# A nanobody interface with a putative phage morphogenesis protein

The target was an HK97-gp10 family putative phage morphogenesis protein from Peptostreptococcaceae, possibly a single domain of it: MEIKITSDAEKILKKFNNTATVEKDVSKLVKDTLYNIEKDAKRDCPVDTGRLRGSITTNIISTYSGEVGTNVEYADYVNSGTRYQEAQPYFDSAVENNEDKFNDTLDEIIERLLE

The starting binder was a 126-residue nanobody: QVQLVESGGGLVQAGGSLRLSCAASGNLSSFAIVGWYRQTPGSQRELVATIVSVRGRFAGNTNYVDSVKGRFTISGDNAKNTVYLQMSSLKPEDTAVYYCNLGRLVLRSLGLDEYWGQGTQVTVSS

The two are predicted to dock like this:
Amino acid sequence: MEIKITSDAEKILKKFNNTATVEKDVSKLVKDTLYNIEKDAKRDCPVDTGRLRGSITTNIISTYSGEVGTNVEYADYVNSGTRYQEAQPYFDSAVENNEDKFNDTLDEIIERLLE
Amino acid sequence: QVQLVESGGGLVQAGGSLRLSCAASGNLSSFAIVGWYRQTPGSQRELVATIVSVRGRFAGNTNYVDSVKGRFTISGDNAKNTVYLQMSSLKPEDTAVYYCNLGRLVLRSLGLDEYWGQGTQVTVSS
Repeated sequence: MEIKITSDAEKILKKFNNTATVEKDVSKLVKDTLYNIEKDAKRDCPVDTGRLRGSITTNIISTYSGEVGTNVEYADYVNSGTRYQEAQPYFDSAVENNEDKFNDTLDEIIERLLE
Repeated sequence: QVQLVESGGGLVQAGGSLRLSCAASGNLSSFAIVGWYRQTPGSQRELVATIVSVRGRFAGNTNYVDSVKGRFTISGDNAKNTVYLQMSSLKPEDTAVYYCNLGRLVLRSLGLDEYWGQGTQVTVSS
């Protein structure tokens, strides 16, 4: 189960004139957001053993790209539920909790460059 | 999900004018860069012009490739979610397929963060 900011973000941001300033601020926003998603997913993860919680990790792939995820095979069943188990959407909720802040901060970064 | 539909292409004599339109369906959301690219057979797509959208509305920050500066103008209509490329003083070398592109940075996607229109042919005869 993974959440990614795609590798094509770099291509989009290079179309912008002041790429050095945008690169620094957006890269920080991406990293901070992914780590906050990891933190929230771990906090909200319904664990009785800690294996799932401990497996949730952030991997920074490039300047504008990274992922938060887990290799634990039952993680999807916990998040989405089954016919025998109620959904506990710890991962989806972690993303939702950070989405508005990500968008607002990105807009702020861009607006300052348009002044 | 965003869909982009270009229109306004056609055949025009050198020195003439055309206006291309790129209608976006869907929510532009917060930050986006909308642009026009052009491509001739056997070549890579070339960036022509860009406009920035922030907080769901087109801003006045525009950029142009040198070869079209002073001749082409990119603009946006927030009410219609539409970006225009006004092309003036057209030259035979402007002949290409013109593509609309929208790119944005999204938190929630294993899918596309970039969208392309179908393209519209512009042919400038001498």

Residues were numbered sequentially along each chain, not by an antibody scheme. The largely helical site included the target's hydrophobic Ile12, Phe16, Phe102, Leu106, Ile110 and Leu114, its basic Lys15, and its acidic Glu99, Asp107 and Glu111, with a strand from Ile5 to Asp8 alongside. The binder met it with all three CDR loops and several framework residues.

All structures and binding outcomes described here came from computation, and none was measured. Each candidate was built from, and compared with, the best design up to that point, called the parent sequence.

## CDR1 and the acidic helix

The first candidate had tyrosine in place of both Ser30 and Phe31 in CDR1. The serine had grazed the target's Asn103 and Asp107, while the phenylalanine had rested on Ile12, Leu106 and Ile110. Predicted affinity was lower, and the swaps were dropped. Tyr30 packed on Asn103 and Tyr31 additionally reached Phe16, but the binder's Arg55 lost a backbone hydrogen bond to Asp107. A hydroxyl at position 31 may have been costly in such nonpolar surroundings.

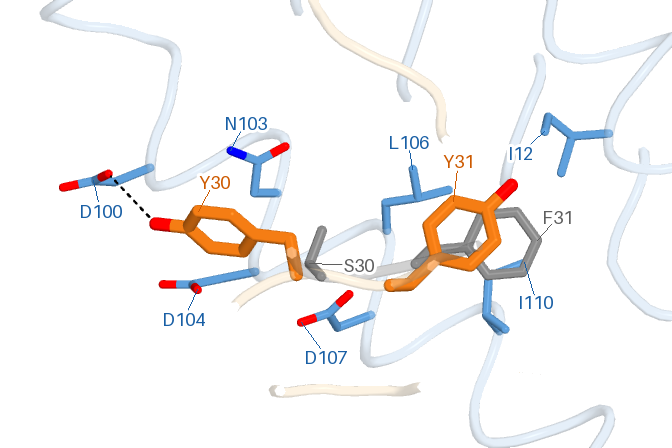
Tyrosine in place of Ser30 and Phe31 near target Ile12, Asn103, Leu106, Asp107 and Ile110, with old side chains gray, new ones orange and target residues blue. Throughout, dashed lines are the polar contacts of just the one model drawn; the text counts only contacts that most of the models share.

Histidine in place of Ser30 came next, with leucine in place of Ser53, a CDR2 residue without steady target contact. Computed binding went up, making this the parent sequence. His30 packed on the target's Asn103 and hydrogen-bonded to Asp107, although the binder's Arg55 lost its salt bridge and backbone bond to that aspartate. Leu53 stayed free of steady contact, so histidine's polar ring was the more visible, though unproven, explanation.

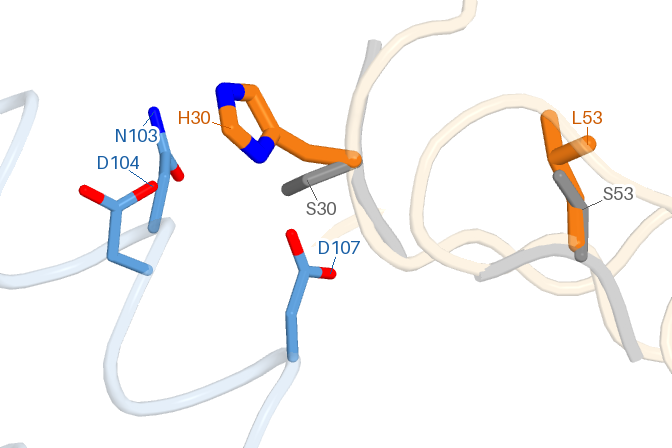
Histidine in place of Ser30 and leucine in place of Ser53, with target Asn103, Asp104 and Asp107.

## Hydrophobic and charged contacts of CDR2 and CDR3

One candidate combined tyrosine in place of Arg55, phenylalanine in place of Leu107 and glycine in place of Arg108. The arginines had formed salt bridges with the target's Glu111 and Glu99, respectively, and the leucine had sat among Ile5, Thr33, Glu99 and Phe102. It was a poorer predicted binder and was set aside. Phe107 reached further, to Ile37 and Asn98, but both salt bridges vanished, probably a real cost on this acidic surface.

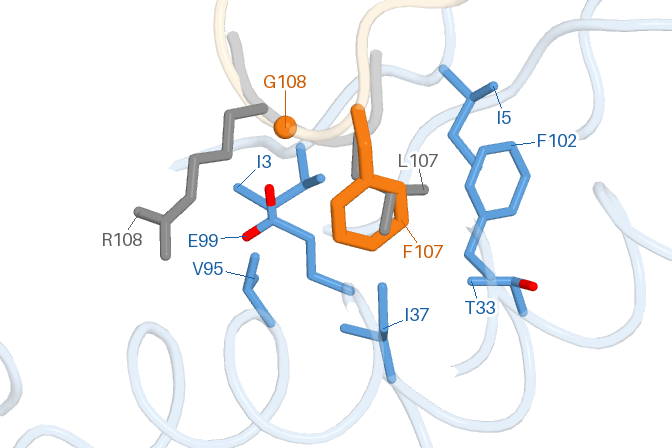
Phenylalanine in place of Leu107 and glycine in place of Arg108, with target Ile5, Thr33, Ile37, Glu99 and Phe102.

Another carried tyrosine in place of Phe31, threonine in place of Val52 and methionine in place of Leu107. All three old residues had made hydrophobic contacts, Val52 with the target's Phe16 and Leu114. By the model, it was far less likely to bind, and the parent sequence stood. No reliable binding arrangement emerged, so contacts could not explain the result. Altering three nonpolar contacts together, two with hydroxyl groups, may have been too disruptive.

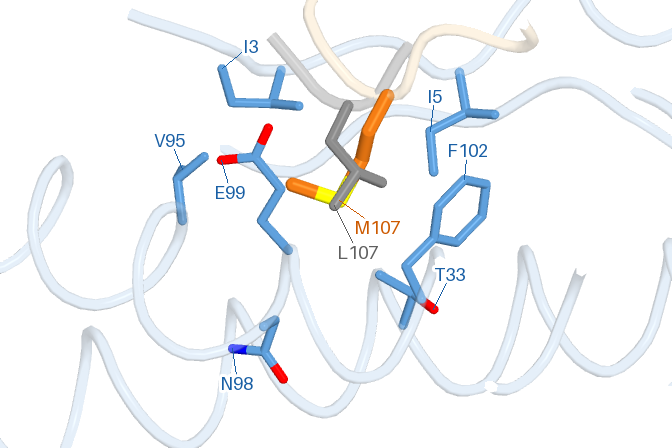
Methionine in place of Leu107, with target Ile5, Thr33, Glu99 and Phe102.

Isoleucine in place of Val52 was then paired with alanine in place of Gly103, which had only brushed the target's Ile12. Computed binding was essentially unchanged, and neither swap was retained. Ile52 met the same Phe16 and Leu114 as valine, and Ala103 lightly touched Ile12 and Lys15, suggesting that the extra carbons fitted but added little.

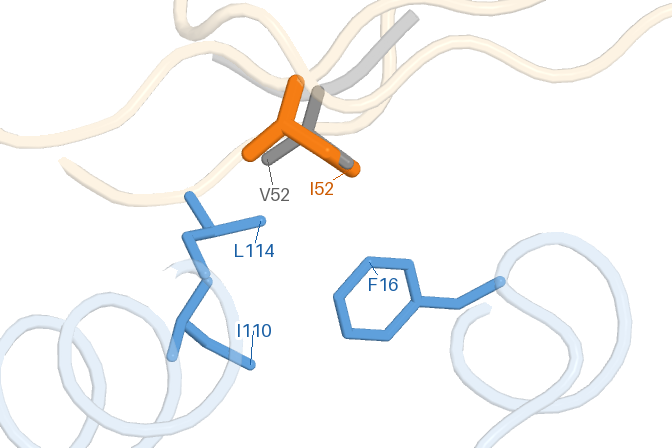
Isoleucine in place of Val52, with target Phe16, Ile110 and Leu114.

In CDR3, arginine in place of Leu105 accompanied isoleucine in place of Leu107. Leu105 had lain against the target's Ala9, Phe102 and Leu106, sharing Phe102 with Leu107. The pair was predicted to destabilize the complex and was discarded. The binder shifted: Arg105 formed a salt bridge with Asp107, His30 lost its bond to that residue, and Ile107 merely skimmed the target's strand. The new charge pair apparently could not compensate for lost packing around Phe102.

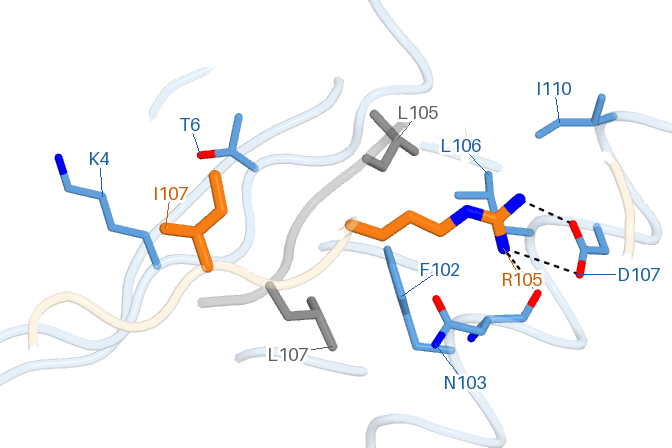
Arginine in place of Leu105 and isoleucine in place of Leu107, with target Thr6, Phe102, Leu106 and Asp107.

## The strand edge and the surface around Lys15

Alanine in place of Gly103 returned, with serine in place of Val106 and glycine in place of Leu110. Gly103 had grazed the target's Ile12 and Val106 its Lys4, Ile5 and Thr6, while Leu110 had no steady partner. Predicted affinity was higher, and all three swaps entered the parent sequence. Gly110 made a backbone hydrogen bond to Thr6, whereas Ala103 still touched Ile12 only lightly and Ser106 made no lasting contact. Glycine's flexibility may have let the loop approach the strand, and shedding little-used hydrophobic side chains may also have helped.

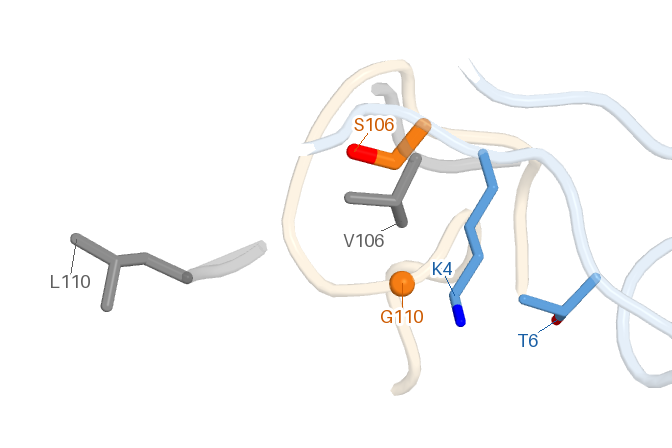
Glycine in place of Leu110 and serine in place of Val106 near target Lys4 and Thr6, with the old binder laid onto the new pose.

The following candidate had serine in place of Ala32, which had no steady contact, and valine in place of Ile33, which had packed on the target's Lys15. It was a better predicted binder and became the parent sequence. Ser32 met Ile110, and Val33 touched Ile12, Lys15 and Phe16. The binder's Phe31 left Ile12 and Leu106, while its Ala59 and Asn61 gained contacts with Leu114 and Leu113, so the benefit probably reflected a wider resettling.

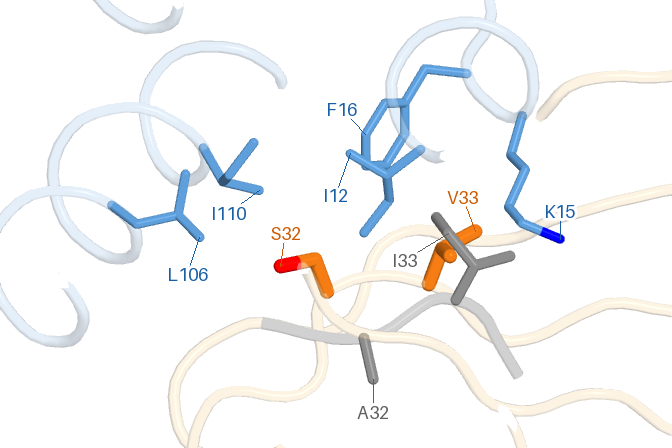
Serine in place of Ala32 and valine in place of Ile33, with target Ile12, Lys15, Phe16 and Ile110.

Two reversions, serine in place of His30 and isoleucine in place of Val33, were joined by glutamate in place of Asp113. His30 had engaged the target's Asn103 and Asp107, Val33 the patch around Lys15, and Asp113 nothing steadily. Predicted affinity stayed about level, leaving the parent sequence in place. Neither Ser30 nor Glu113 held the target, and Ile33 kept Lys15 and Phe16. New packing by the binder's Leu107 on Val95 and Asn98 may have offset the lost histidine bond.

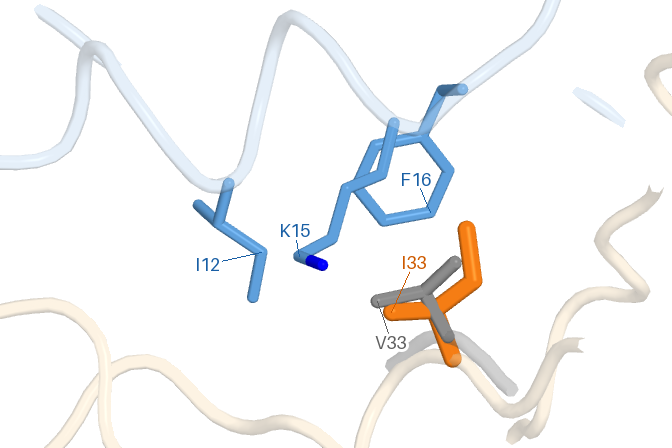
Isoleucine in place of Val33, with target Ile12, Lys15 and Phe16.

Glutamate in place of Thr50, tyrosine in place of Leu53 and histidine in place of Arg108 were tested together. Thr50 had hydrogen-bonded to the target's Lys15 backbone, Leu53 had brushed Ile110, and Arg108 had paired with Glu99. Computed binding went down, and none was kept. Glu50 formed a salt bridge with Lys15, but the binder shifted and its Tyr37 lost a hydrogen bond to that lysine. Tyr53 found no steady partner, and His108 offered Glu99 a hydrogen bond, probably a weak substitute for arginine's charge.

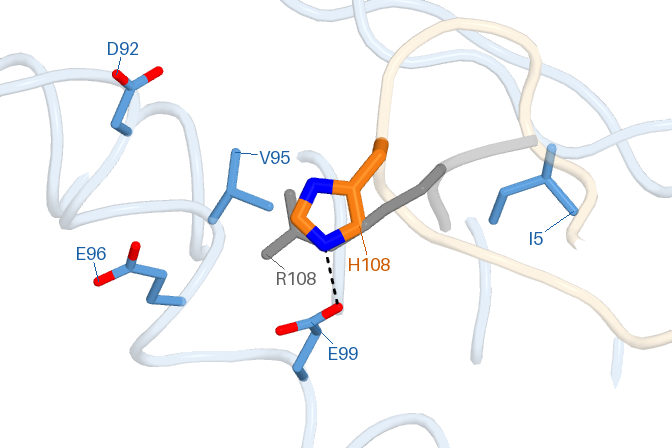
Histidine in place of Arg108, with target Val95, Glu96 and Glu99.

Glycine in place of Val33 and threonine in place of Leu53 altered the packing on the target's Ile12, Lys15 and Phe16 and the light contact with Ile110. This candidate was less likely to bind, by the model, and was not pursued. Thr53 still grazed Ile110, but Gly33 scarcely reached Phe16, and the binder's Tyr37 and Ala103 both lost Lys15. Removing the side chain at 33 plausibly loosened the whole patch.

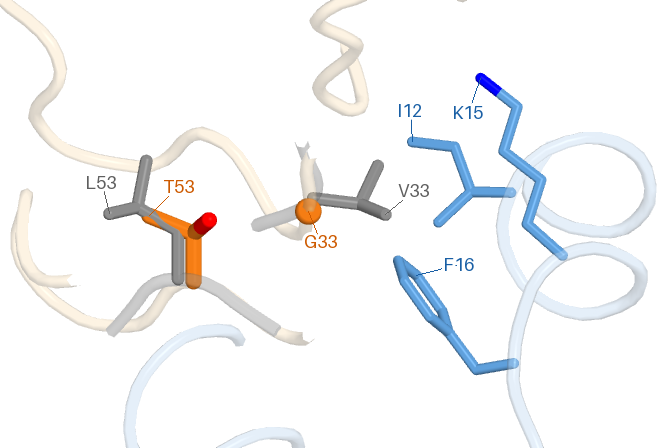
Glycine in place of Val33 and threonine in place of Leu53, with target Ile12, Lys15 and Phe16.

Tyrosine in place of both Arg108 and Glu114 changed the residues paired with the target's Glu99 and Lys15, respectively. Predicted affinity was far lower, and the parent sequence was retained. Tyr108 packed only on Val95, Tyr114 had no steady contact, and framework hydrogen bonds from Asn61 and Asn63 disappeared. Losing two separate salt bridges was the likely cause.

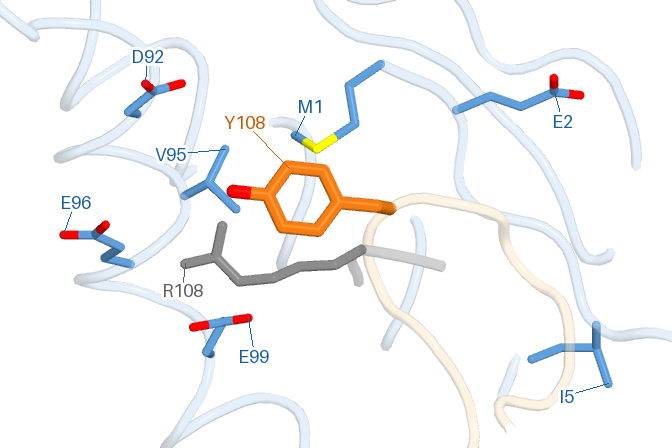
Tyrosine in place of Arg108, with target Val95, Glu96 and Glu99.

## The patch between Phe16 and Leu114

In CDR2, tryptophan in place of Val52 came with histidine in place of Arg55. The valine had covered the target's Phe16 and Leu114, and the arginine had paired with Glu111. The swaps were predicted to destabilize the complex and were abandoned. Trp52 spread across Phe16, Asn18, Val22, Ile110 and Leu113, but the binder's Val33 lost Ile12 and Phe16, while His55 reduced the salt bridge to a hydrogen bond. Crowding, lost charge or both may have been responsible.

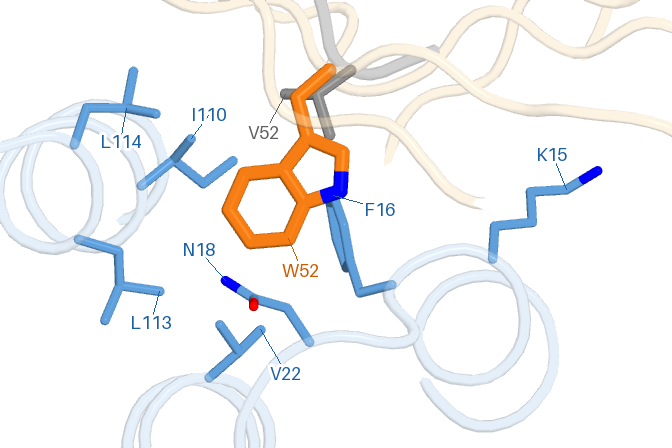
Tryptophan in place of Val52, with target Phe16, Asn18, Val22, Ile110 and Leu113.

Isoleucine in place of both Val33 and Val52 was combined with glutamate in place of Asp113. Both valines had packed on the target's Phe16, while the aspartate had remained unengaged. Computed binding rose, giving a new parent sequence. Ile52 added Leu113 to Phe16 and Leu114, Ile33 held Lys15 and Phe16, and Glu113 stayed free. The binder's Gly110 gained a backbone bond with Asp8, although several hydrogen bonds near Lys15 and Asn17 were lost. Each swap had appeared earlier in a neutral candidate, so the gain probably depended on context, perhaps on the isoleucines filling the patch together.

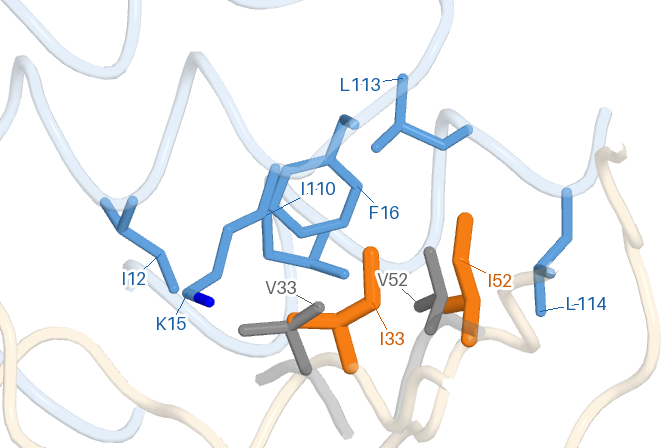
Isoleucine in place of Val33 and Val52, with target Lys15, Phe16, Leu113 and Leu114.

Alanine in place of Ile52 was tried with phenylalanine in place of Leu107. Ile52 had spanned the target's Phe16, Leu113 and Leu114, and Leu107 had touched Ile5, Thr33, Ile37, Glu99 and Phe102. The candidate was a much poorer predicted binder and was rejected. Ala52 kept only Phe16, and the binder's Asn101 and Ala103 lost Lys15. Phe107 made broader contacts, including a backbone bond with Thr6, but these apparently did not make up for the losses.

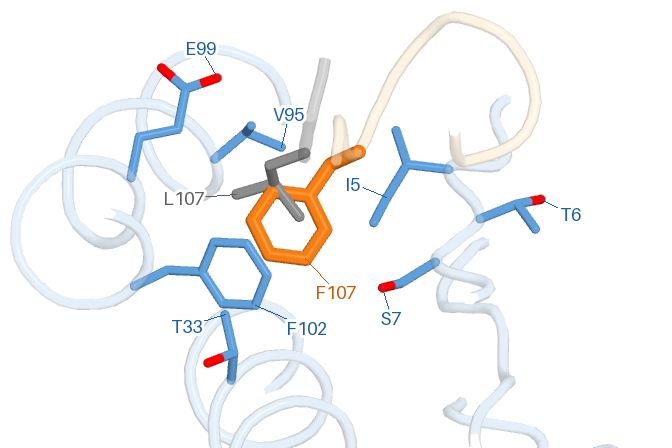
Phenylalanine in place of Leu107, with target Ile5, Thr6, Thr33, Val95 and Phe102.

## The resulting interface

The best design overall was the candidate combining Ile33, Ile52 and Glu113: QVQLVESGGGLVQAGGSLRLSCAASGNLSHFSIVGWYRQTPGSQRELVATIILVRGRFAGNTNYVDSVKGRFTISGDNAKNTVYLQMSSLKPEDTAVYYCNLARLSLRSGGLEEYWGQGTQVTVSS

It also carried His30, Ser32, Leu53, Ala103, Ser106 and Gly110. Its predicted affinity was far higher than that of the starting binder, and its modelled interface was confident.

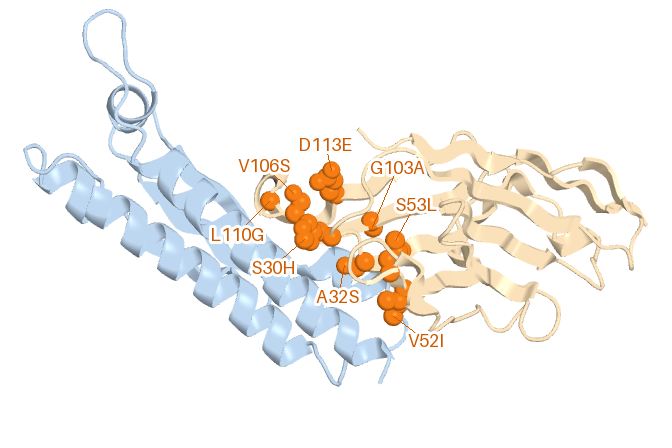
The whole final complex, with the target pale blue, the binder pale orange and side chains that differ from the start as orange spheres.

Because swaps always came in groups, preferences at single positions remained inferences. The predictions favored medium-sized aliphatic side chains on the hydrophobic surfaces: valine or isoleucine at binder positions 33 and 52, against the target's Phe16, and leucine at 105 and 107, around its Phe102. They also favored complementary charges, with the binder's Arg55 facing Glu111, Arg108 facing Glu99, and Glu114 joining Tyr37 and Asn101 around the target's Lys15. Histidine at 30, beside the target's Asp107, and glycine at 110, beside its strand, accompanied predicted gains.

The modelled outcomes argued against neutral replacements for those charged residues, glycine at 33, alanine or tryptophan at 52, and polar groups on the hydrophobic contacts at 31, 52 and 105. Larger aromatic side chains often touched more of the target, yet no candidate that introduced tyrosine, phenylalanine or tryptophan was a better predicted binder.